# Designing a nanobody against a NifU domain protein

The target is a NIF system FeS cluster assembly NifU N-terminal domain-containing protein from unclassified Candidatus Dependentiae. The sequence shown may be just one domain of it.

Target sequence: MVHDELLEHFKYPCNKKEIQNPDFAANSENPSCGDKISIQGIISGDKIVEIGFGGSGCVISQSTASILTEYCKNKTIDELLNINKDNILSLIKLDLGPNRLKCALLCLQVLHEALINFSNKKNK

Starting nanobody: EVQLVESGGGLVQTGDSLRLSCAASGSISGIIIMAWFRQAPGKQRELVARVFSPGVIDYADFAKVRFTISRDTAKQTVYLQMSSLRPEDTAVYYCAVSYRGKRYWGQGTQVTVSS

The two are predicted to dock like this:
């Protein structure tokens, strides 16, 4: 059921691109599975209006990043900071063991870091 | 290349219901996102609802209660059931799909809600 859709996200990802002059950006890697994710984007008002991701890794990490970045469009910073593990698992509809769960959660970690960094800059 | 055929728009009264449909050309495996957007005169195009990744549905706040998106996977057709329509729902409604790394748009269907 979900294998074909995840493979499609891996082969033809949404939003795998660079964003010029981003308002928020972060990157990280997961030593356990070797995945690398970067996320950057543009905010208008309190909503995400452009977003892109980059990096390399397994099907799960890359396809989750594709799905998550598409989800982020037109969402507020607060909505996105409230995304948790169960929300990510709902987006991909896949039951994962602990090691693969780390792969799925890497993009969320990077997104949260990017948005927290943005919020800190805005307060200064 | 994907072609989208939208239908179901029209002129209706406040409180009416309307069902939009959008068919992607043929039975195309690999469409991963199907969505409805709308654009009212003088405003930016905004998301109404989308079906993306394994059956996950997302709605804009204004649509959550009154609109329902659904997908017929065999026909690669997406529907938007709109109920309790209001004049502020007047807009051109656009179908959008993501296929093979590209976003495709329909030409739009006009929905006009009069009092």
């Amino acid at each position: 059921m979900v294998h074909d859709e995840l493979l499609e996200h891996f082969k033809y990802p949404c939003n795998k691109k660079e964003i010029q002059n981003p308002d928020f950006a972060a990157n990280s890697e997961n030593p356990s599975c070797g995945d690398k994710i970067s996320i950057q984007g543009i905010i208008s008002g309190d909503k995400i209006v452009e977003i892109g991701f980059g990096g390399s890794g397994c099907v799960i990490s890359q396809s989750t990043a594709s799905i998550l970045t598409e989800y982020c469009k037109n969402k507020t910073i607060d909505e996105l900071l409230n995304i948790n593990k169960d929300n990510i698992l709902s987006l991909i509809k896949l039951d994962l063991g602990p090691n693969r769960l780390k792969c799925a959660l890497l993009c969320l970690q990077v997104l949260h870091e990017a948005l927290i960094n943005f919020s800190n800059k805005k307060n200064k | 290349e994907v072609q989208l055929v939208e239908s179901g728009g029209g002129l209706v009264q406040t409180g009416d219901s309307l069902r939009l449909s959008c068919a992607a050309s043929g039975s195309i495996s690999g469409i991963i996102i199907m969505a409805w957007f709308r654009q009212a005169p003088g405003k930016q195009r905004e998301l109404v609802a989308r079906v993306f990744s394994p059956g996950v549905i997302d709605y804009a706040d204004f649509a959550k209660v009154r609109f329902t998106i659904s997908r017929d996977t065999a026909k690669q057709t997406v529907y938007l059931q709109m109920s309790s329509l209001r004049p502020e729902d007047t807009a051109v409604y656009y179908c959008a799909v993501s296929y093979r790394g590209k976003r495709y748009w329909g030409q739009g269907t006009q929905v006009t809600v009069s009092s």

The target's site includes acidic helix residues (D4, E5, E8 and E70), hydrophobic helix residues (I67, Y71 and L91), and loops bearing Y12, K73, K75 and K93. Numbering runs sequentially along each chain and follows no antibody scheme.

All structures and effects here are computed predictions for the binding interface, and none is measured. Each candidate is built from the best design so far and compared with it.

## I to S at position 32, F to Y at position 52, P to D at position 54

Binder I32 in CDR1 rests on target E8 and H9. In CDR2, F52 meets target I67, Y71 and L91, and P54 meets target I92 and K93. What happens when all three become more polar?

Prediction: The effect is negative, and the starting design stays. No reliable binding pose emerges, possibly because the swaps weaken several nonpolar contacts together.

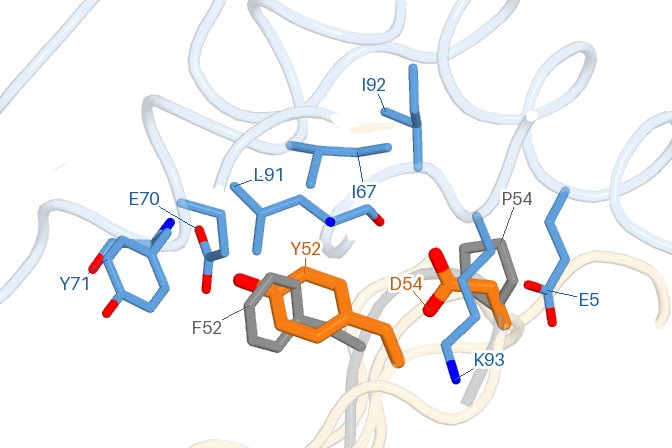
P to D at position 54 and F to Y at position 52, overlaid on the earlier pose near target Y71, L91 and K93, with old side chains gray, new ones orange and target residues blue. Dashes in these pictures mark polar contacts in a single prediction; the text follows the consensus of the predictions, so the two can differ.

## G to H at position 30, S to T at position 98

Binder G30 in CDR1 grazes target E8, while S98 in CDR3 has no steady partner. How do larger side chains fare?

Prediction: The pair is predicted to be beneficial and is carried forward. H30 lies against target E8, and T98 brushes target C14 and E70. Either added contact could explain the gain.

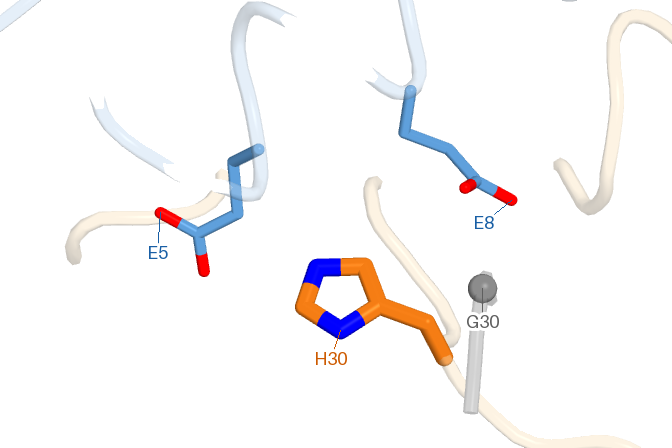
G to H at position 30, beside target E5 and E8.

## F to W at position 52, S to D at position 53, D to G at position 58

In the binder's CDR2, F52 leans on target Y71, S53 hydrogen-bonds to target E5, and D58 forms a salt bridge with target K75. What follows from changing all three?

Prediction: The swaps are predicted to be very harmful and are dropped. The complex has no dependable model. Glycine cannot keep the salt bridge, and an aspartate near target E5 may be repelled.

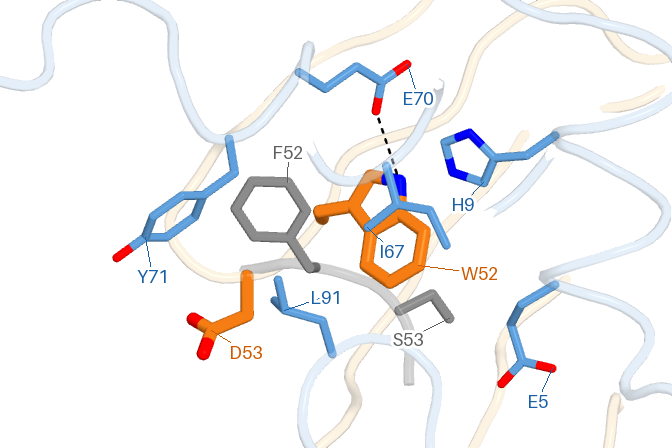
F to W at position 52 and S to D at position 53, near target E5, Y71 and L91.

## I to N at position 32, P to K at position 54, G to Y at position 101

Binder I32 contacts target E8 and H9, P54 contacts target K93, and G101 in CDR3 skims target Y12, P13 and C14. How does this combination compare?

Prediction: The predicted effect is strongly negative, so nothing is kept. The binder cannot be placed with confidence. Lysine may repel target K93, and tyrosine may crowd the loop that glycine skims.

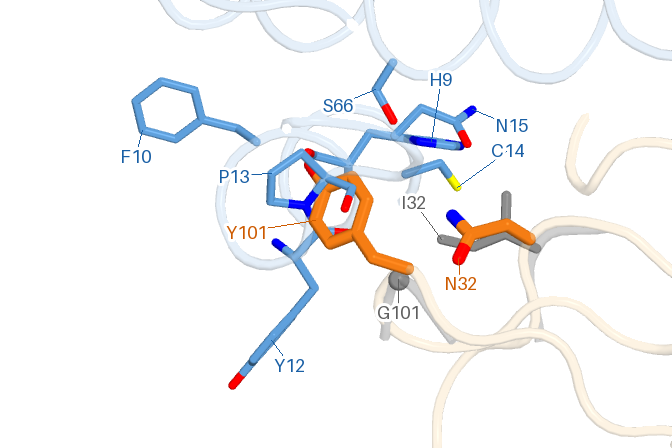
G to Y at position 101 and I to N at position 32, overlaid on the earlier pose near target H9, Y12 and C14.

## I to S at position 33, V to T at position 56, Y to G at position 99

Binder I33 sits against target E70, V56 sits against target S90 and L91, and Y99 just reaches target E8. What do smaller or more polar residues do here?

Prediction: This candidate is set aside, as its swaps are predicted to be highly deleterious. Its pose is uncertain. Lost nonpolar surface is a plausible cause, as is a looser CDR3.

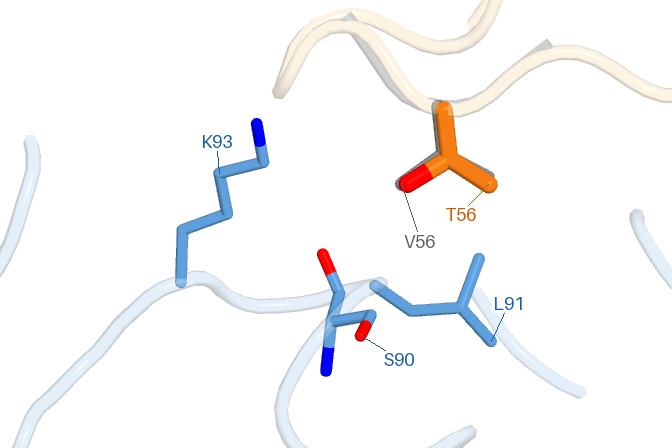
V to T at position 56, overlaid on the earlier pose near target S90, L91 and K93.

## T to N at position 98, R to I at position 100, R to Y at position 103

In the binder's CDR3, T98 lightly touches target C14 and E70. R100 forms a salt bridge with target E8 and rests on Y12, while R103 pairs with target E70. What is the effect of these uncharged replacements?

Prediction: It is strongly negative, and the best design so far stands. No convincing pose is found, probably because two salt bridges to the acidic surface are removed at once.

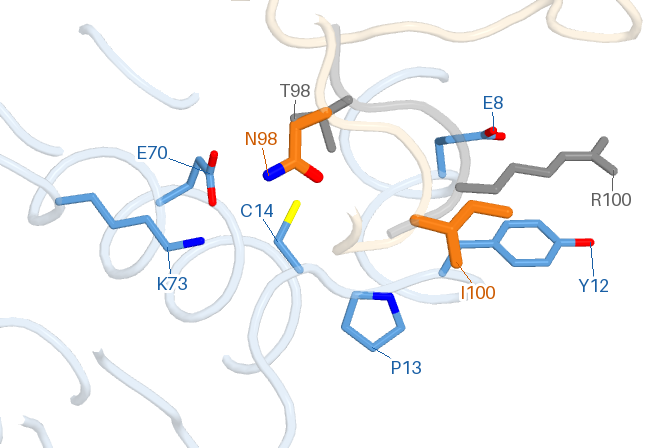
R to I at position 100 and T to N at position 98, overlaid on the earlier pose near target E8, Y12 and E70.

## P to I at position 54, Y to H at position 99

Binder P54 lies against target K93, and Y99 grazes target E8. How do a branched side chain and a smaller ring perform?

Prediction: The swaps are predicted to be harmful and are left behind. I54 contacts target E5, L91 and I92, and its backbone hydrogen-bonds to K93. H99 has no steady partner. These contacts do not explain the decline, though proline's rigidity may matter to CDR2.

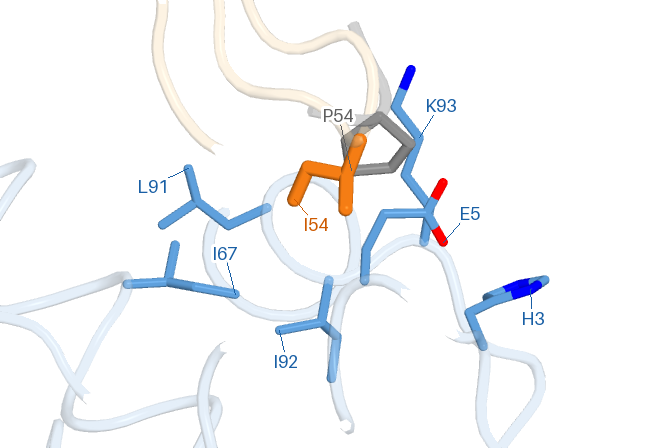
P to I at position 54, among target E5, L91, I92 and K93.

## H to N at position 30, I to F at position 32, K to R at position 102

Binder H30 touches target E8, I32 touches target E8 and H9, and K102 in CDR3 makes no steady contact. What comes of these swaps?

Prediction: The predicted effect is strongly positive, and all three join the best design so far. None of the new residues holds a steady target contact, but binder R100 now packs against target E8 as well as pairing with its charge. The loops may settle more favorably, though the contacts say little about why the gain is so large or which swap supplies it.

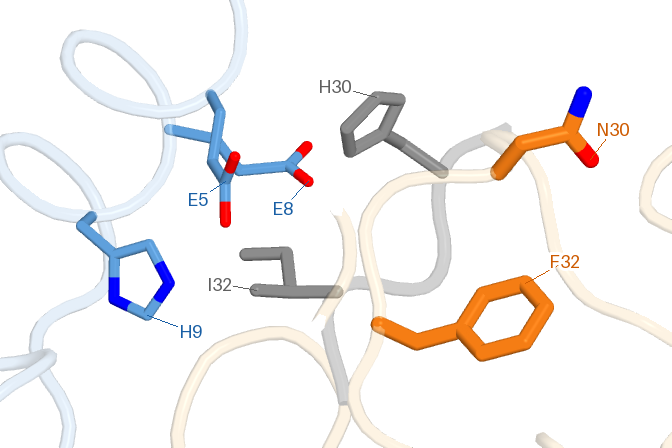
I to F at position 32 and H to N at position 30, near target E5, E8 and H9.

## S to A at position 29, Y to F at position 99

Binder S29 in CDR1 and Y99 in CDR3 each brush target E8. What happens when both lose a hydroxyl group?

Prediction: The change is predicted to be neutral and is not adopted. Neither A29 nor F99 keeps a steady contact, suggesting that these glancing touches contribute little.

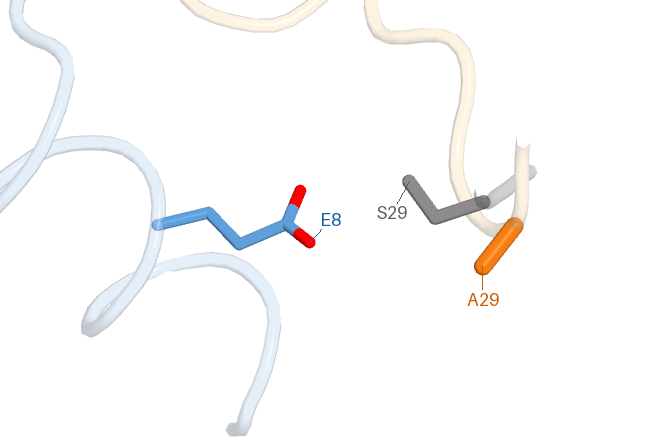
S to A at position 29, near target E8.

## F to Y at position 52, R to H at position 100

Binder F52 nestles against target Y71 and L91. R100 lies along target E8 and Y12 and forms a salt bridge with E8. How do two polar rings compare?

Prediction: They are predicted to be highly deleterious, and both are discarded. No trustworthy pose results. Histidine is shorter than arginine and mostly uncharged, while tyrosine's hydroxyl may fit poorly in the hydrophobic patch.

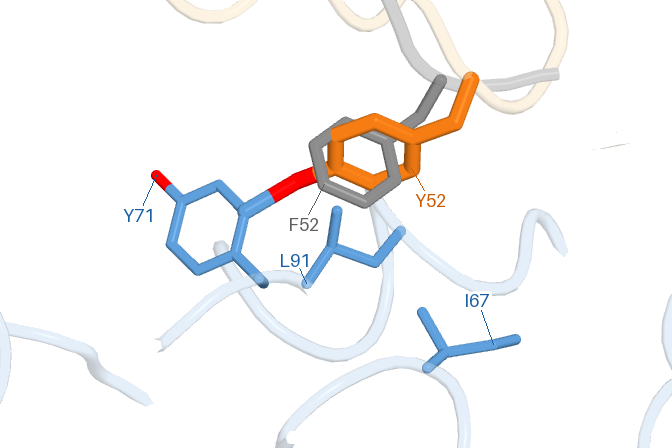
F to Y at position 52, beside target I67, Y71 and L91.

## I to R at position 31, P to N at position 54

Binder I31 in CDR1 covers target D4, E5 and E8. P54 contacts target L91 and K93, with a backbone hydrogen bond to K93. What do polar side chains bring?

Prediction: The effect is strongly negative, and neither swap is retained. The binder's placement is unresolved. Although arginine complements the nearby acids, it may lose isoleucine's close fit, or the loss of proline may dominate.

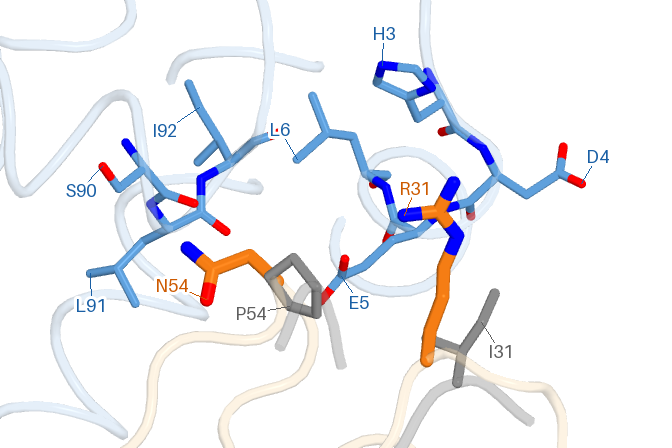
I to R at position 31 and P to N at position 54, overlaid on the earlier pose near target D4, E5 and L91.

## F to L at position 52, V to H at position 56, R to H at position 103

Binder F52 meets target Y71 and L91, V56 meets target S90 and L91, and R103 forms a salt bridge with target E70. How does the interface respond?

Prediction: The swaps are predicted to be very harmful, so the best design so far is unchanged. L52 contacts target E70 and Y71, H56 contacts target Y71 and L91, and H103 hydrogen-bonds to target K73. Binder F32 gains contact with target E5 and E8, while R100 loses its packing on E8. The new contacts seem a poor trade for that packing and the E70 salt bridge.

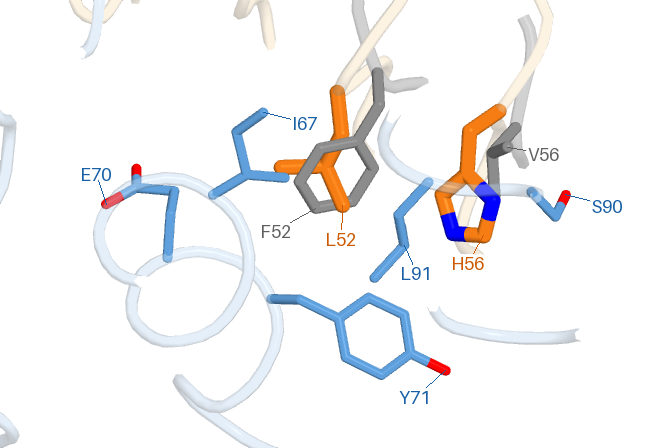
F to L at position 52 and V to H at position 56, near target E70, Y71 and L91.

## I to T at position 33, P to D at position 54, G to P at position 101

Binder I33 rests on target E70, P54 lies against target L91 and K93, and G101 skims target Y12, P13 and C14. What results when proline leaves one loop and enters another?

Prediction: A large negative effect is predicted, and the candidate is dropped. It yields no reliable pose. Both loops may change shape, and aspartate puts a charge beside target L91.

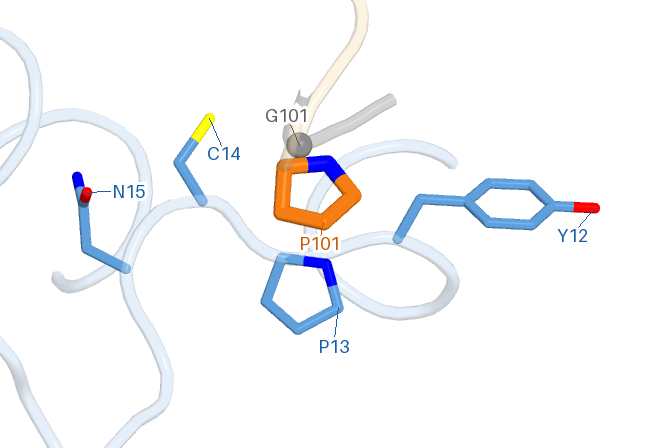
G to P at position 101, overlaid on the earlier pose near target Y12, P13 and C14.

## S to Y at position 53, R to L at position 100

Binder S53 only grazes target E5, while R100 packs against target E8 and Y12 and pairs with E8's charge. How do more hydrophobic residues fare?

Prediction: The pair is predicted to be strongly deleterious and goes no further. The modelled complex is uncertain. Leucine cannot form the salt bridge, and tyrosine may be too bulky near target E5.

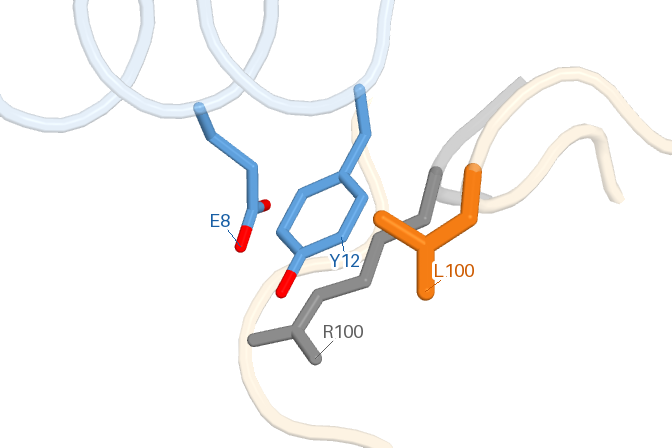
R to L at position 100, overlaid on the earlier pose near target E8 and Y12.

## F to I at position 32, I to A at position 33, T to S at position 98

Binder F32 has no steady partner, I33 leans on target E70, and T98 now hydrogen-bonds to that same glutamate. What happens when all three shrink?

Prediction: The predicted effect is negative, and the swaps are not kept. The binder adopts a different pose, with I32 against target E8, H9 and C14, A33 grazing target E8, and S98 hydrogen-bonded to it. Giving up two contacts with target E70 may outweigh these gains.

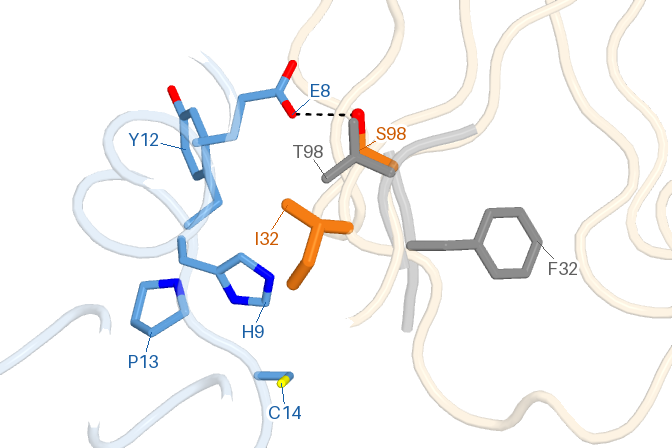
F to I at position 32 and T to S at position 98, with the old binder overlaid on the new pose near target E8, H9 and C14.

## P to Y at position 54, D to E at position 58, G to L at position 101

Binder P54 contacts target L91 and K93, D58 forms a salt bridge with target K75, and G101 brushes target Y12, P13 and C14. What is the effect of enlarging all three?

Prediction: The swaps are predicted to be very harmful and are rejected. No credible pose appears. Glutamate preserves the charge, so crowding or altered loop shape seems a likelier cause.

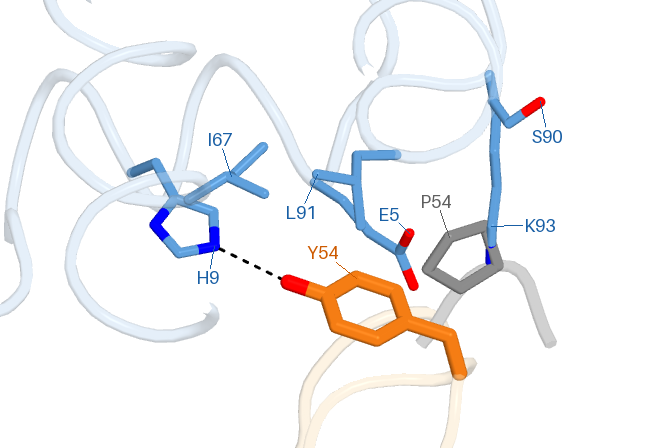
P to Y at position 54, near target E5, L91 and K93.

## The best design overall

The best design differs from the start by G to N at position 30, I to F at position 32, S to T at position 98 and K to R at position 102. Its predicted interface is far better than the starting one, and is modelled with moderate confidence.

Final sequence: EVQLVESGGGLVQTGDSLRLSCAASGSISNIFIMAWFRQAPGKQRELVARVFSPGVIDYADFAKVRFTISRDTAKQTVYLQMSSLRPEDTAVYYCAVTYRGRRYWGQGTQVTVSS

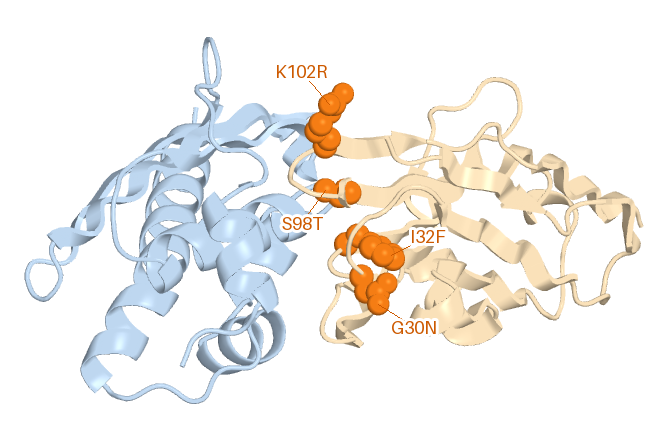
The whole final complex, with the target pale blue, the binder pale orange and the side chains that differ from the start as orange spheres.

## What this target wants from a binder

The predictions favor complementary charges around a hydrophobic patch. Binder R100 and R103 supply long, positive side chains for target E8 and E70, while D58 pairs with target K75. Binder F52, P54 and V56 cover the patch around target Y71 and L91, and R50 hydrogen-bonds to the target backbone at Y71 and K73. Binder I31 packs along the target's first helix, and I33 and T98 meet target E70 through packing and a hydrogen bond, respectively.

Every candidate changes several residues, so lessons about single positions remain inferences. The modelled results argue against removing either CDR3 arginine at 100 or 103, replacing F52 or P54, making I33 smaller or polar, or giving up the small, flexible G101. They favor keeping N30, F32 and R102 together even without steady target contacts, so added contact alone is a poor guide to predicted binding.